Researcher: A glycine at the very tip of the chain marks this site on molybdopterin converting factor subunit 1, from an unclassified gammaproteobacterium. The binder is a helical miniprotein of 79 residues.

Target: MKVLFFAALRETMGQSEIEILLESPITVAALKSMIKLPNGETLNAASRTQTIMTAVDQEMVDDSAMVSVASEVAFFPPVTGG

Starting binder: SDDDDEEEIMKILKILFRLMVKAAKKGEKDYKERFKKLVKKLVKNKRKRRYLFKFIDIFVEYFLYVRRRRREEEEEEEQ

The predicted pose of the binder on its target:
């Protein structure tokens, strides 16, 4: 499964994409918990203070959506309103 | 307040994303500028417009990445 990071999130991650091997489908929330920022915090924990938009196969989804090894997931930087 | 602004921006971004995916898949030229003009017409708050413009650019980058990758996969299959 390819996971893509854009703009400021790509800069924070230090890479534009990663490959994750899955044997079975997981939720987007579970995926976010597998991804760690350089500071050691998970993407899921980081998204609790600022919403990180997620697209699966070019469709915007919430964290309850399922992803599989065939899925393409894109994470976009949070909206920093304040 | 700021939380309300973020929620409103997110709602608009979800709609924009869906419309932009359709435009990109149709091969519409200059859809990036069309959606920026639409946002400028419909959203008067300058801070909200700035965020929406930023994400329009980001979504275009994403759609261009997907199109390029699909084209490369097709070229590999033809060899």

How do they meet?

Modeller: The binder's first and third helices cover the target's strands and loops, reaching the tail that ends in Gly82. All structures and binding effects here are computed and would need experimental confirmation.

Researcher: Is binding lost with Phe17Asn in the binder's first helix?

Modeller: Yes, predicted binding falls steeply. Phe17 rests against the target's Ala55, Gln58, Glu59, Met60 and Phe76. Asparagine hydrogen-bonds to the backbone of Gln58 and Met60 but misses Ala55 and Phe76, so polar bonds seem a poor replacement for the ring.

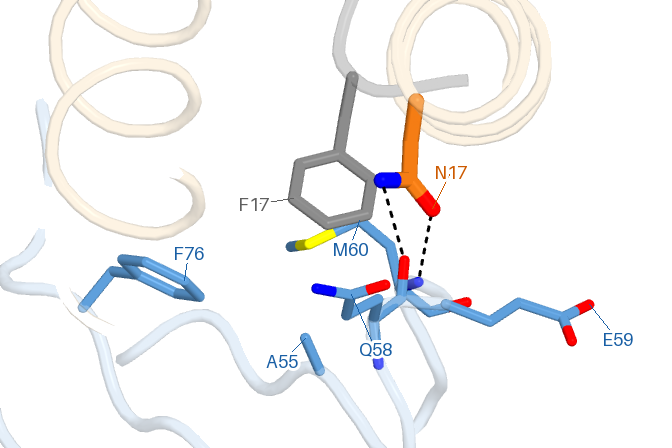
Phe17Asn near target Ala55, Gln58, Glu59, Met60 and Phe76, with the old side chain gray, the new one orange and target residues blue. These views use one predicted model apiece and draw its polar contacts as dashes; the discussion ignores those that don't recur across predictions.

Researcher: Sort Phe59Val, in the third helix, into stronger binder, weaker binder or no change.

Modeller: A weaker binder, by prediction. Phe59 lies against the target's Met60 and Phe76. Valine makes no lasting contact, probably being too short to reach this hydrophobic patch.

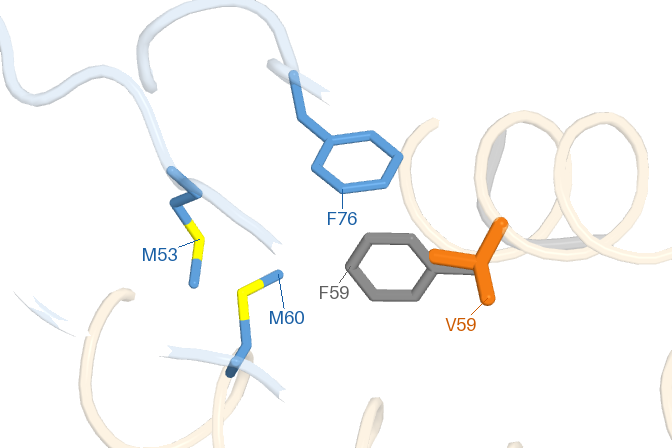
Phe59Val near target Met53, Met60 and Phe76.

Researcher: Would you expect Tyr51Arg to help this binder engage the target?

Modeller: Yes, it is predicted to help, and it becomes the running best. Tyr51 hydrogen-bonds to Thr80 in the target's tail, whereas arginine lies along Val79 and bonds to its backbone. A long, flexible donor may suit that exposed backbone. The binder's Glu6 also gains a hydrogen bond to target Thr51.

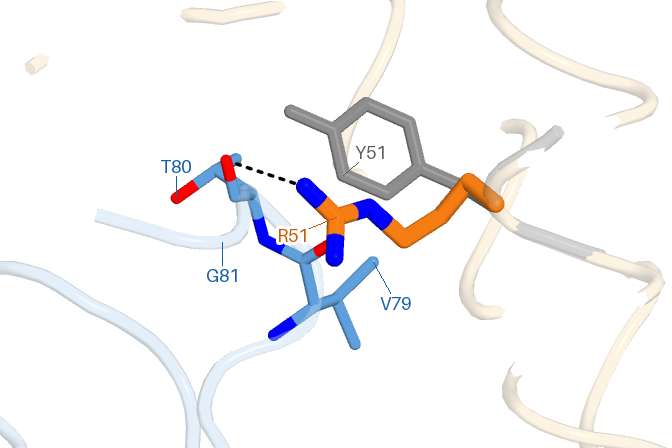
Tyr51Arg beside target Val79, Thr80 and Gly81.

Researcher: What's Phe35Ala/Phe55Tyr likely to do to binding?

Modeller: Likely nothing, so the running best stands. Position 35, in the second helix, has no steady target contact either way. Tyr55 keeps the target's Met53 and Val79 but loses Pro77. Binder arginines gain contacts with the tail while the first helix loses some, perhaps an even trade.

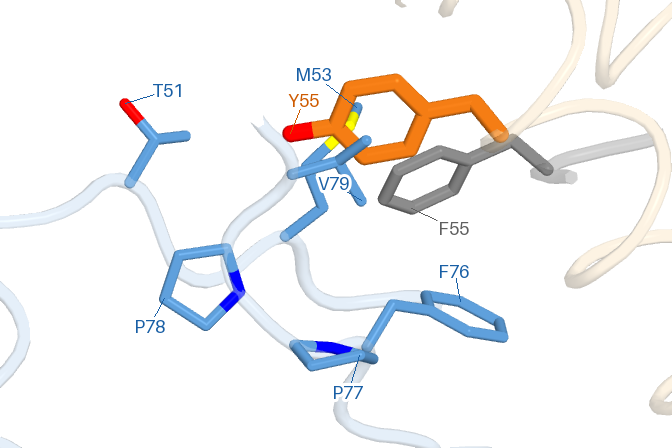
Phe55Tyr near target Met53, Pro77 and Val79.

Researcher: Does the Arg69Lys variant enhance binding?

Modeller: No, predicted binding is essentially unaltered, and it isn't kept. Lysine picks up a salt bridge with target Glu72 but, like arginine, holds a positive charge close to target Lys2.

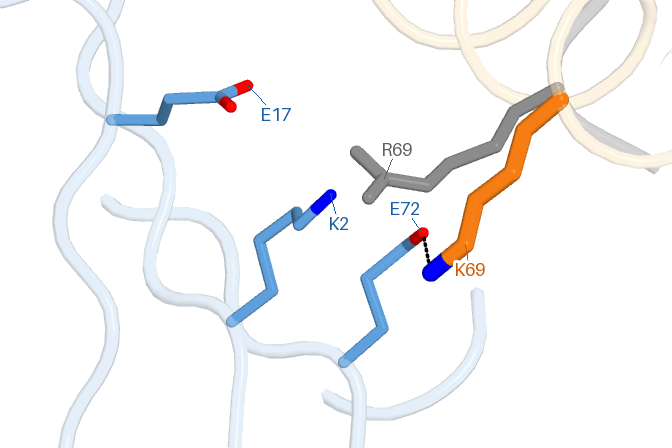
Arg69Lys near target Lys2, Glu17 and Glu72.

Researcher: Is binding lost with Phe63Met/Arg69Lys?

Modeller: Yes, modelled binding declines. Phe63 only grazes target Gln58, and neither new side chain holds a contact. The first helix loses contacts with the tail, but that also happens without penalty in Phe35Ala/Phe55Tyr, so the cause is unclear.

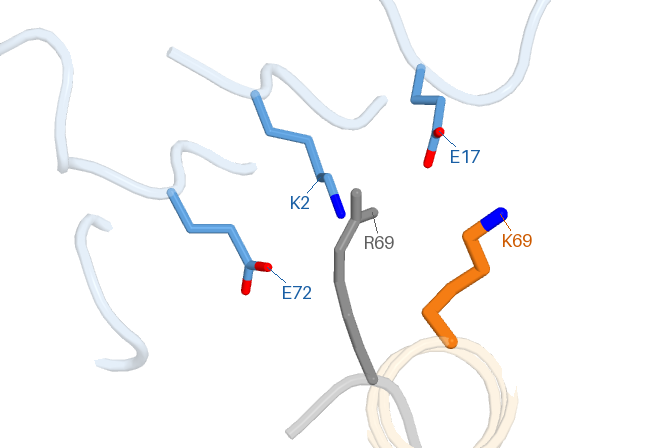
Arg69Lys, from the paired design, near target Lys2, Glu17 and Glu72.

Researcher: Where does Val21Thr/Tyr62Val fall: stronger, weaker or unchanged?

Modeller: Much weaker in the prediction, with no reliable placement of the binder. Val21 merely brushes target Gln58, while Tyr62 covers Leu4, Phe6, Gln58, Ala74 and Phe76 and bonds to the Gln58 backbone. Losing that ring is the likelier cause, though this pair can't separate the substitutions.

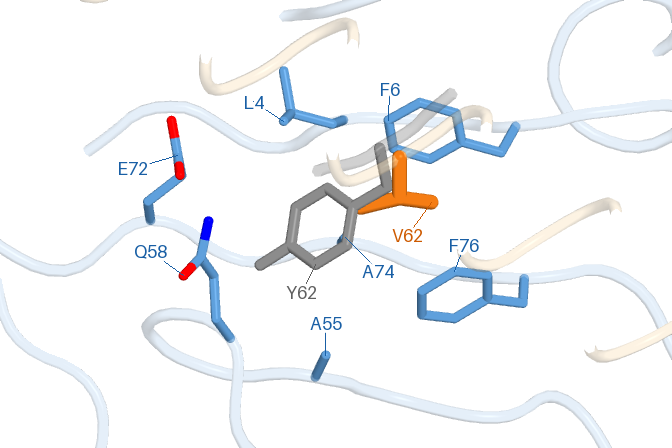
The Tyr62Val position among target Leu4, Phe6, Gln58, Ala74 and Phe76.

Researcher: Should Leu13Arg help the binder engage?

Modeller: No, it is expected to hinder engagement severely. Leu13, in the first helix, sits against the target's Met53 and Val79. Arginine still touches Met53 and bonds to the Val79 backbone, but it brings a charge into nonpolar surroundings, which is probably costly.

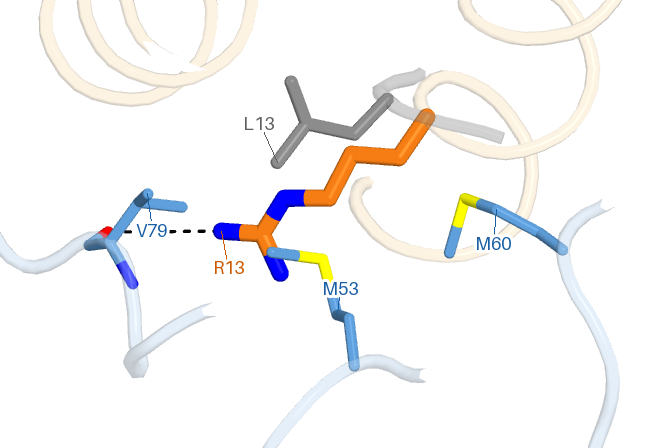
Leu13Arg near target Met53, Met60 and Val79.

Researcher: What's the likely effect of Phe63Met/Tyr65Glu?

Modeller: Little or none is predicted, so the running best stays. Met63 makes no steady contact. Glu65 gives up tyrosine's packing on target Leu4 and its hydrogen bond to Glu17, touching Phe6 instead. New polar contacts, from binder Arg18 to Glu59 and Lys25 to Gln58, may compensate.

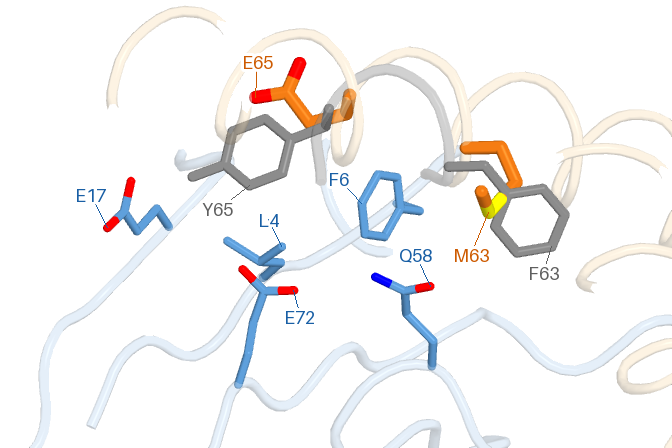
Phe63Met/Tyr65Glu near target Leu4, Phe6, Glu17 and Gln58.

Researcher: Does Phe59Tyr/Tyr62Phe enhance binding?

Modeller: No, it reduces predicted binding. Tyr59 keeps the target's Met60 and Phe76 but loses Met53, while Phe62 loses Leu4 and the hydrogen bond to Gln58. Either adding a hydroxyl in a hydrophobic spot or removing the other could be responsible.

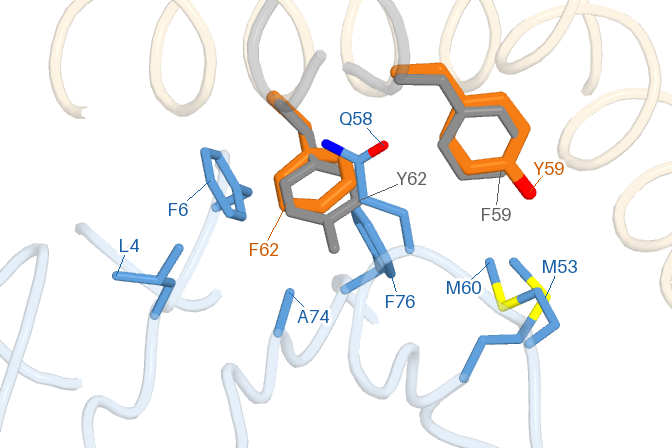
Phe59Tyr/Tyr62Phe near target Leu4, Met53, Gln58, Met60 and Phe76.

Researcher: Is binding lost with Ile9Leu/Tyr62Leu?

Modeller: Yes, the computed loss is large. Leu9, in the first helix, lets go of target Val79. Leu62 reaches only Phe6 and Phe76, so being hydrophobic may not suffice there, although both substitutions could contribute.

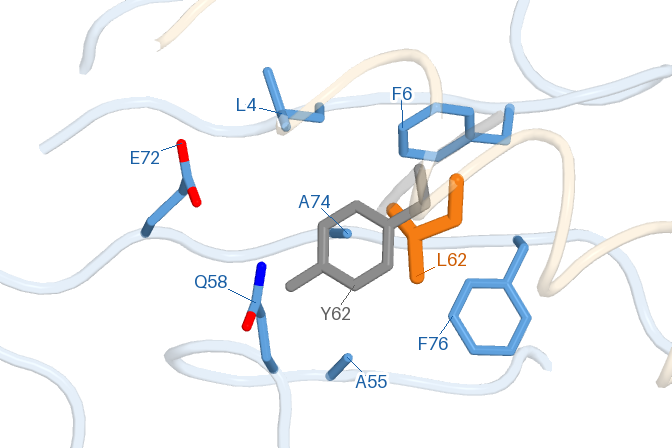
Tyr62Leu among target Leu4, Phe6, Gln58, Ala74 and Phe76.

Researcher: Sort Tyr62Val alone: stronger, weaker or no change?

Modeller: A far weaker binder, as modelled. Valine touches the target's Phe6 and Phe76 but leaves Leu4, Gln58 and Ala74. This isolates position 62 and suggests that a broad ring is needed to span the site.

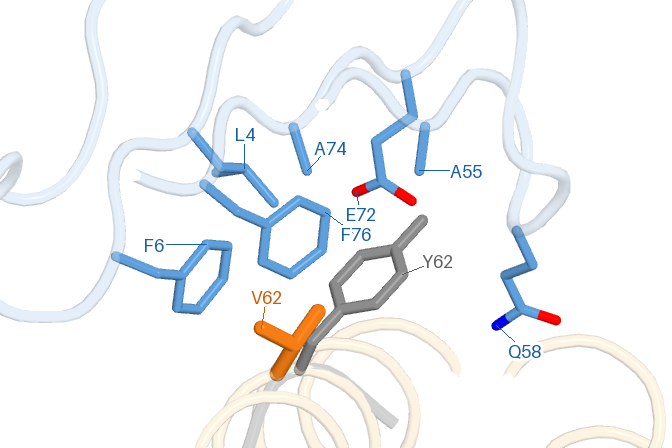
Tyr62Val among target Leu4, Phe6, Gln58, Ala74 and Phe76.

Researcher: Would you expect Phe55Tyr/Phe63Met to help engagement?

Modeller: Yes, it should help by prediction, and both join Arg51 in the running best. Tyr55 holds the target's Met53 and Val79 without Pro77, and Met63 has no steady contact. Binder Arg47 and Arg50 now meet Gly81, with Arg50 bonding to its backbone. Similar contacts bring no gain in Phe35Ala/Phe55Tyr, so they don't fully explain this, and neither substitution earns the credit alone.

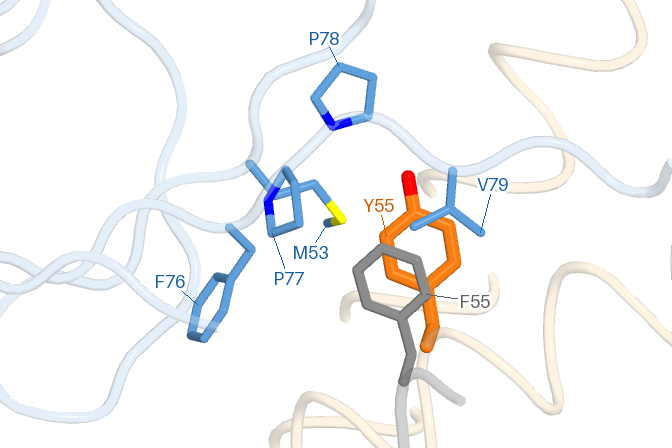
Phe55Tyr near target Met53, Phe76, Pro77 and Val79.

Researcher: What's Lys54Ser/Tyr55Val likely to do?

Modeller: Likely diminish binding. Lys54 lies along target Val79 and bonds to the Thr80 backbone, whereas serine scarcely reaches Val79. Val55 keeps Val79 but loses Met53, as does the binder's Met10. Shortening both side chains plausibly loosens the hold around the tail.

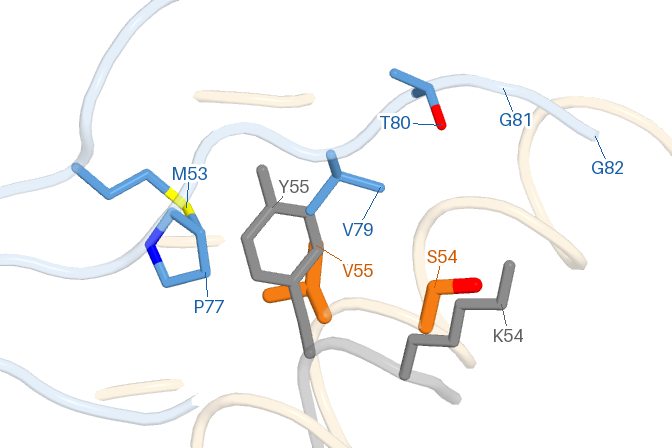
Lys54Ser/Tyr55Val near target Met53, Val79 and Thr80.

Researcher: Does the Tyr62Glu/Tyr65Phe variant enhance binding?

Modeller: No, predicted binding drops sharply. Glu62 forms a salt bridge with target Arg10 and bonds to the Ala7 backbone, but abandons Gln58, Ala74 and Phe76. Phe65 leaves Leu4 and Phe6, just skimming Ser16. The new polar bonds apparently cannot repay the lost packing.

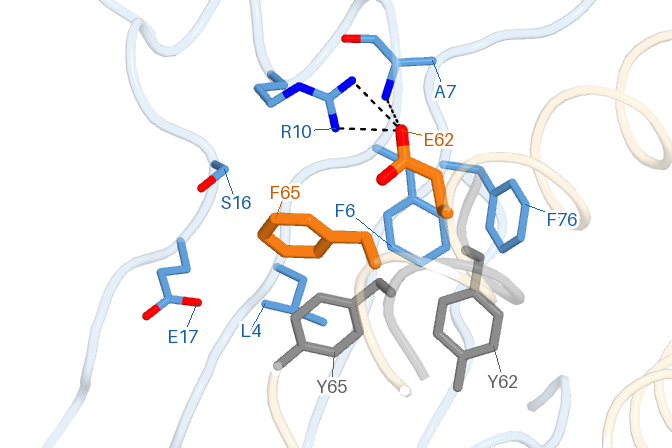
Tyr62Glu/Tyr65Phe near target Phe6, Ala7, Arg10, Ser16 and Phe76.

Researcher: Is binding lost with Leu13Val/Lys14Arg?

Modeller: No, it's preserved in the prediction, with no gain to carry forward. Val13 has only a faint contact with target Met53, and position 14 trades a glancing touch on Met60 for one on Met53. Position 13 seems to tolerate a smaller nonpolar side chain.

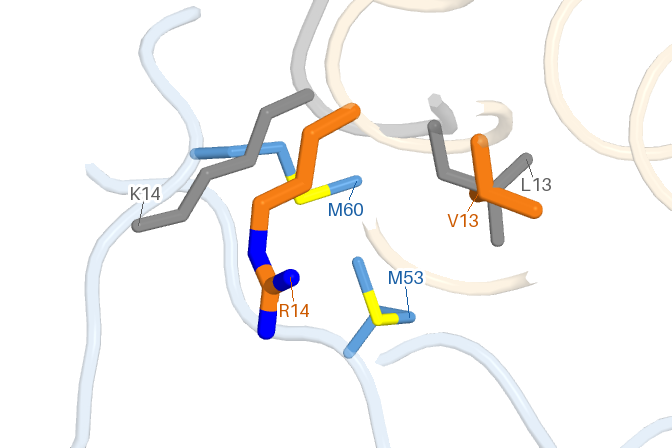
Leu13Val/Lys14Arg near target Met53 and Met60.

Researcher: Which design comes out best overall?

Modeller: The one carrying Tyr51Arg/Phe55Tyr/Phe63Met, with a confidently modelled interface and better predicted binding than the start.

Final binder: SDDDDEEEIMKILKILFRLMVKAAKKGEKDYKERFKKLVKKLVKNKRKRRRLFKYIDIFVEYMLYVRRRRREEEEEEEQ

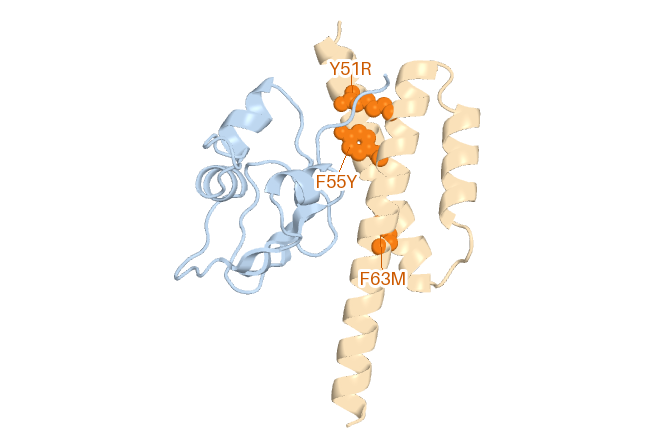
The final complex, with the target pale blue, the binder pale orange and side chains that differ from the start as orange spheres.

Researcher: What does this target want from a binder?

Modeller: The predictions favor an aromatic core: binder Tyr62 over the target's Phe6, Gln58, Ala74 and Phe76, with Phe17 and Phe59 against Met60 and Phe76. They also favor a nonpolar residue at binder position 13 and a ring at 55 beside target Met53, with tyrosine at 55 in combination with Met63. Along the target's tail they favor long hydrogen-bond donors such as Arg51 and, less certainly, Lys54. Binder positions 65 and 69 look more forgiving. The things to avoid are shrinking the core rings, placing arginine at 13, and trading broad packing for a hydrogen bond or salt bridge.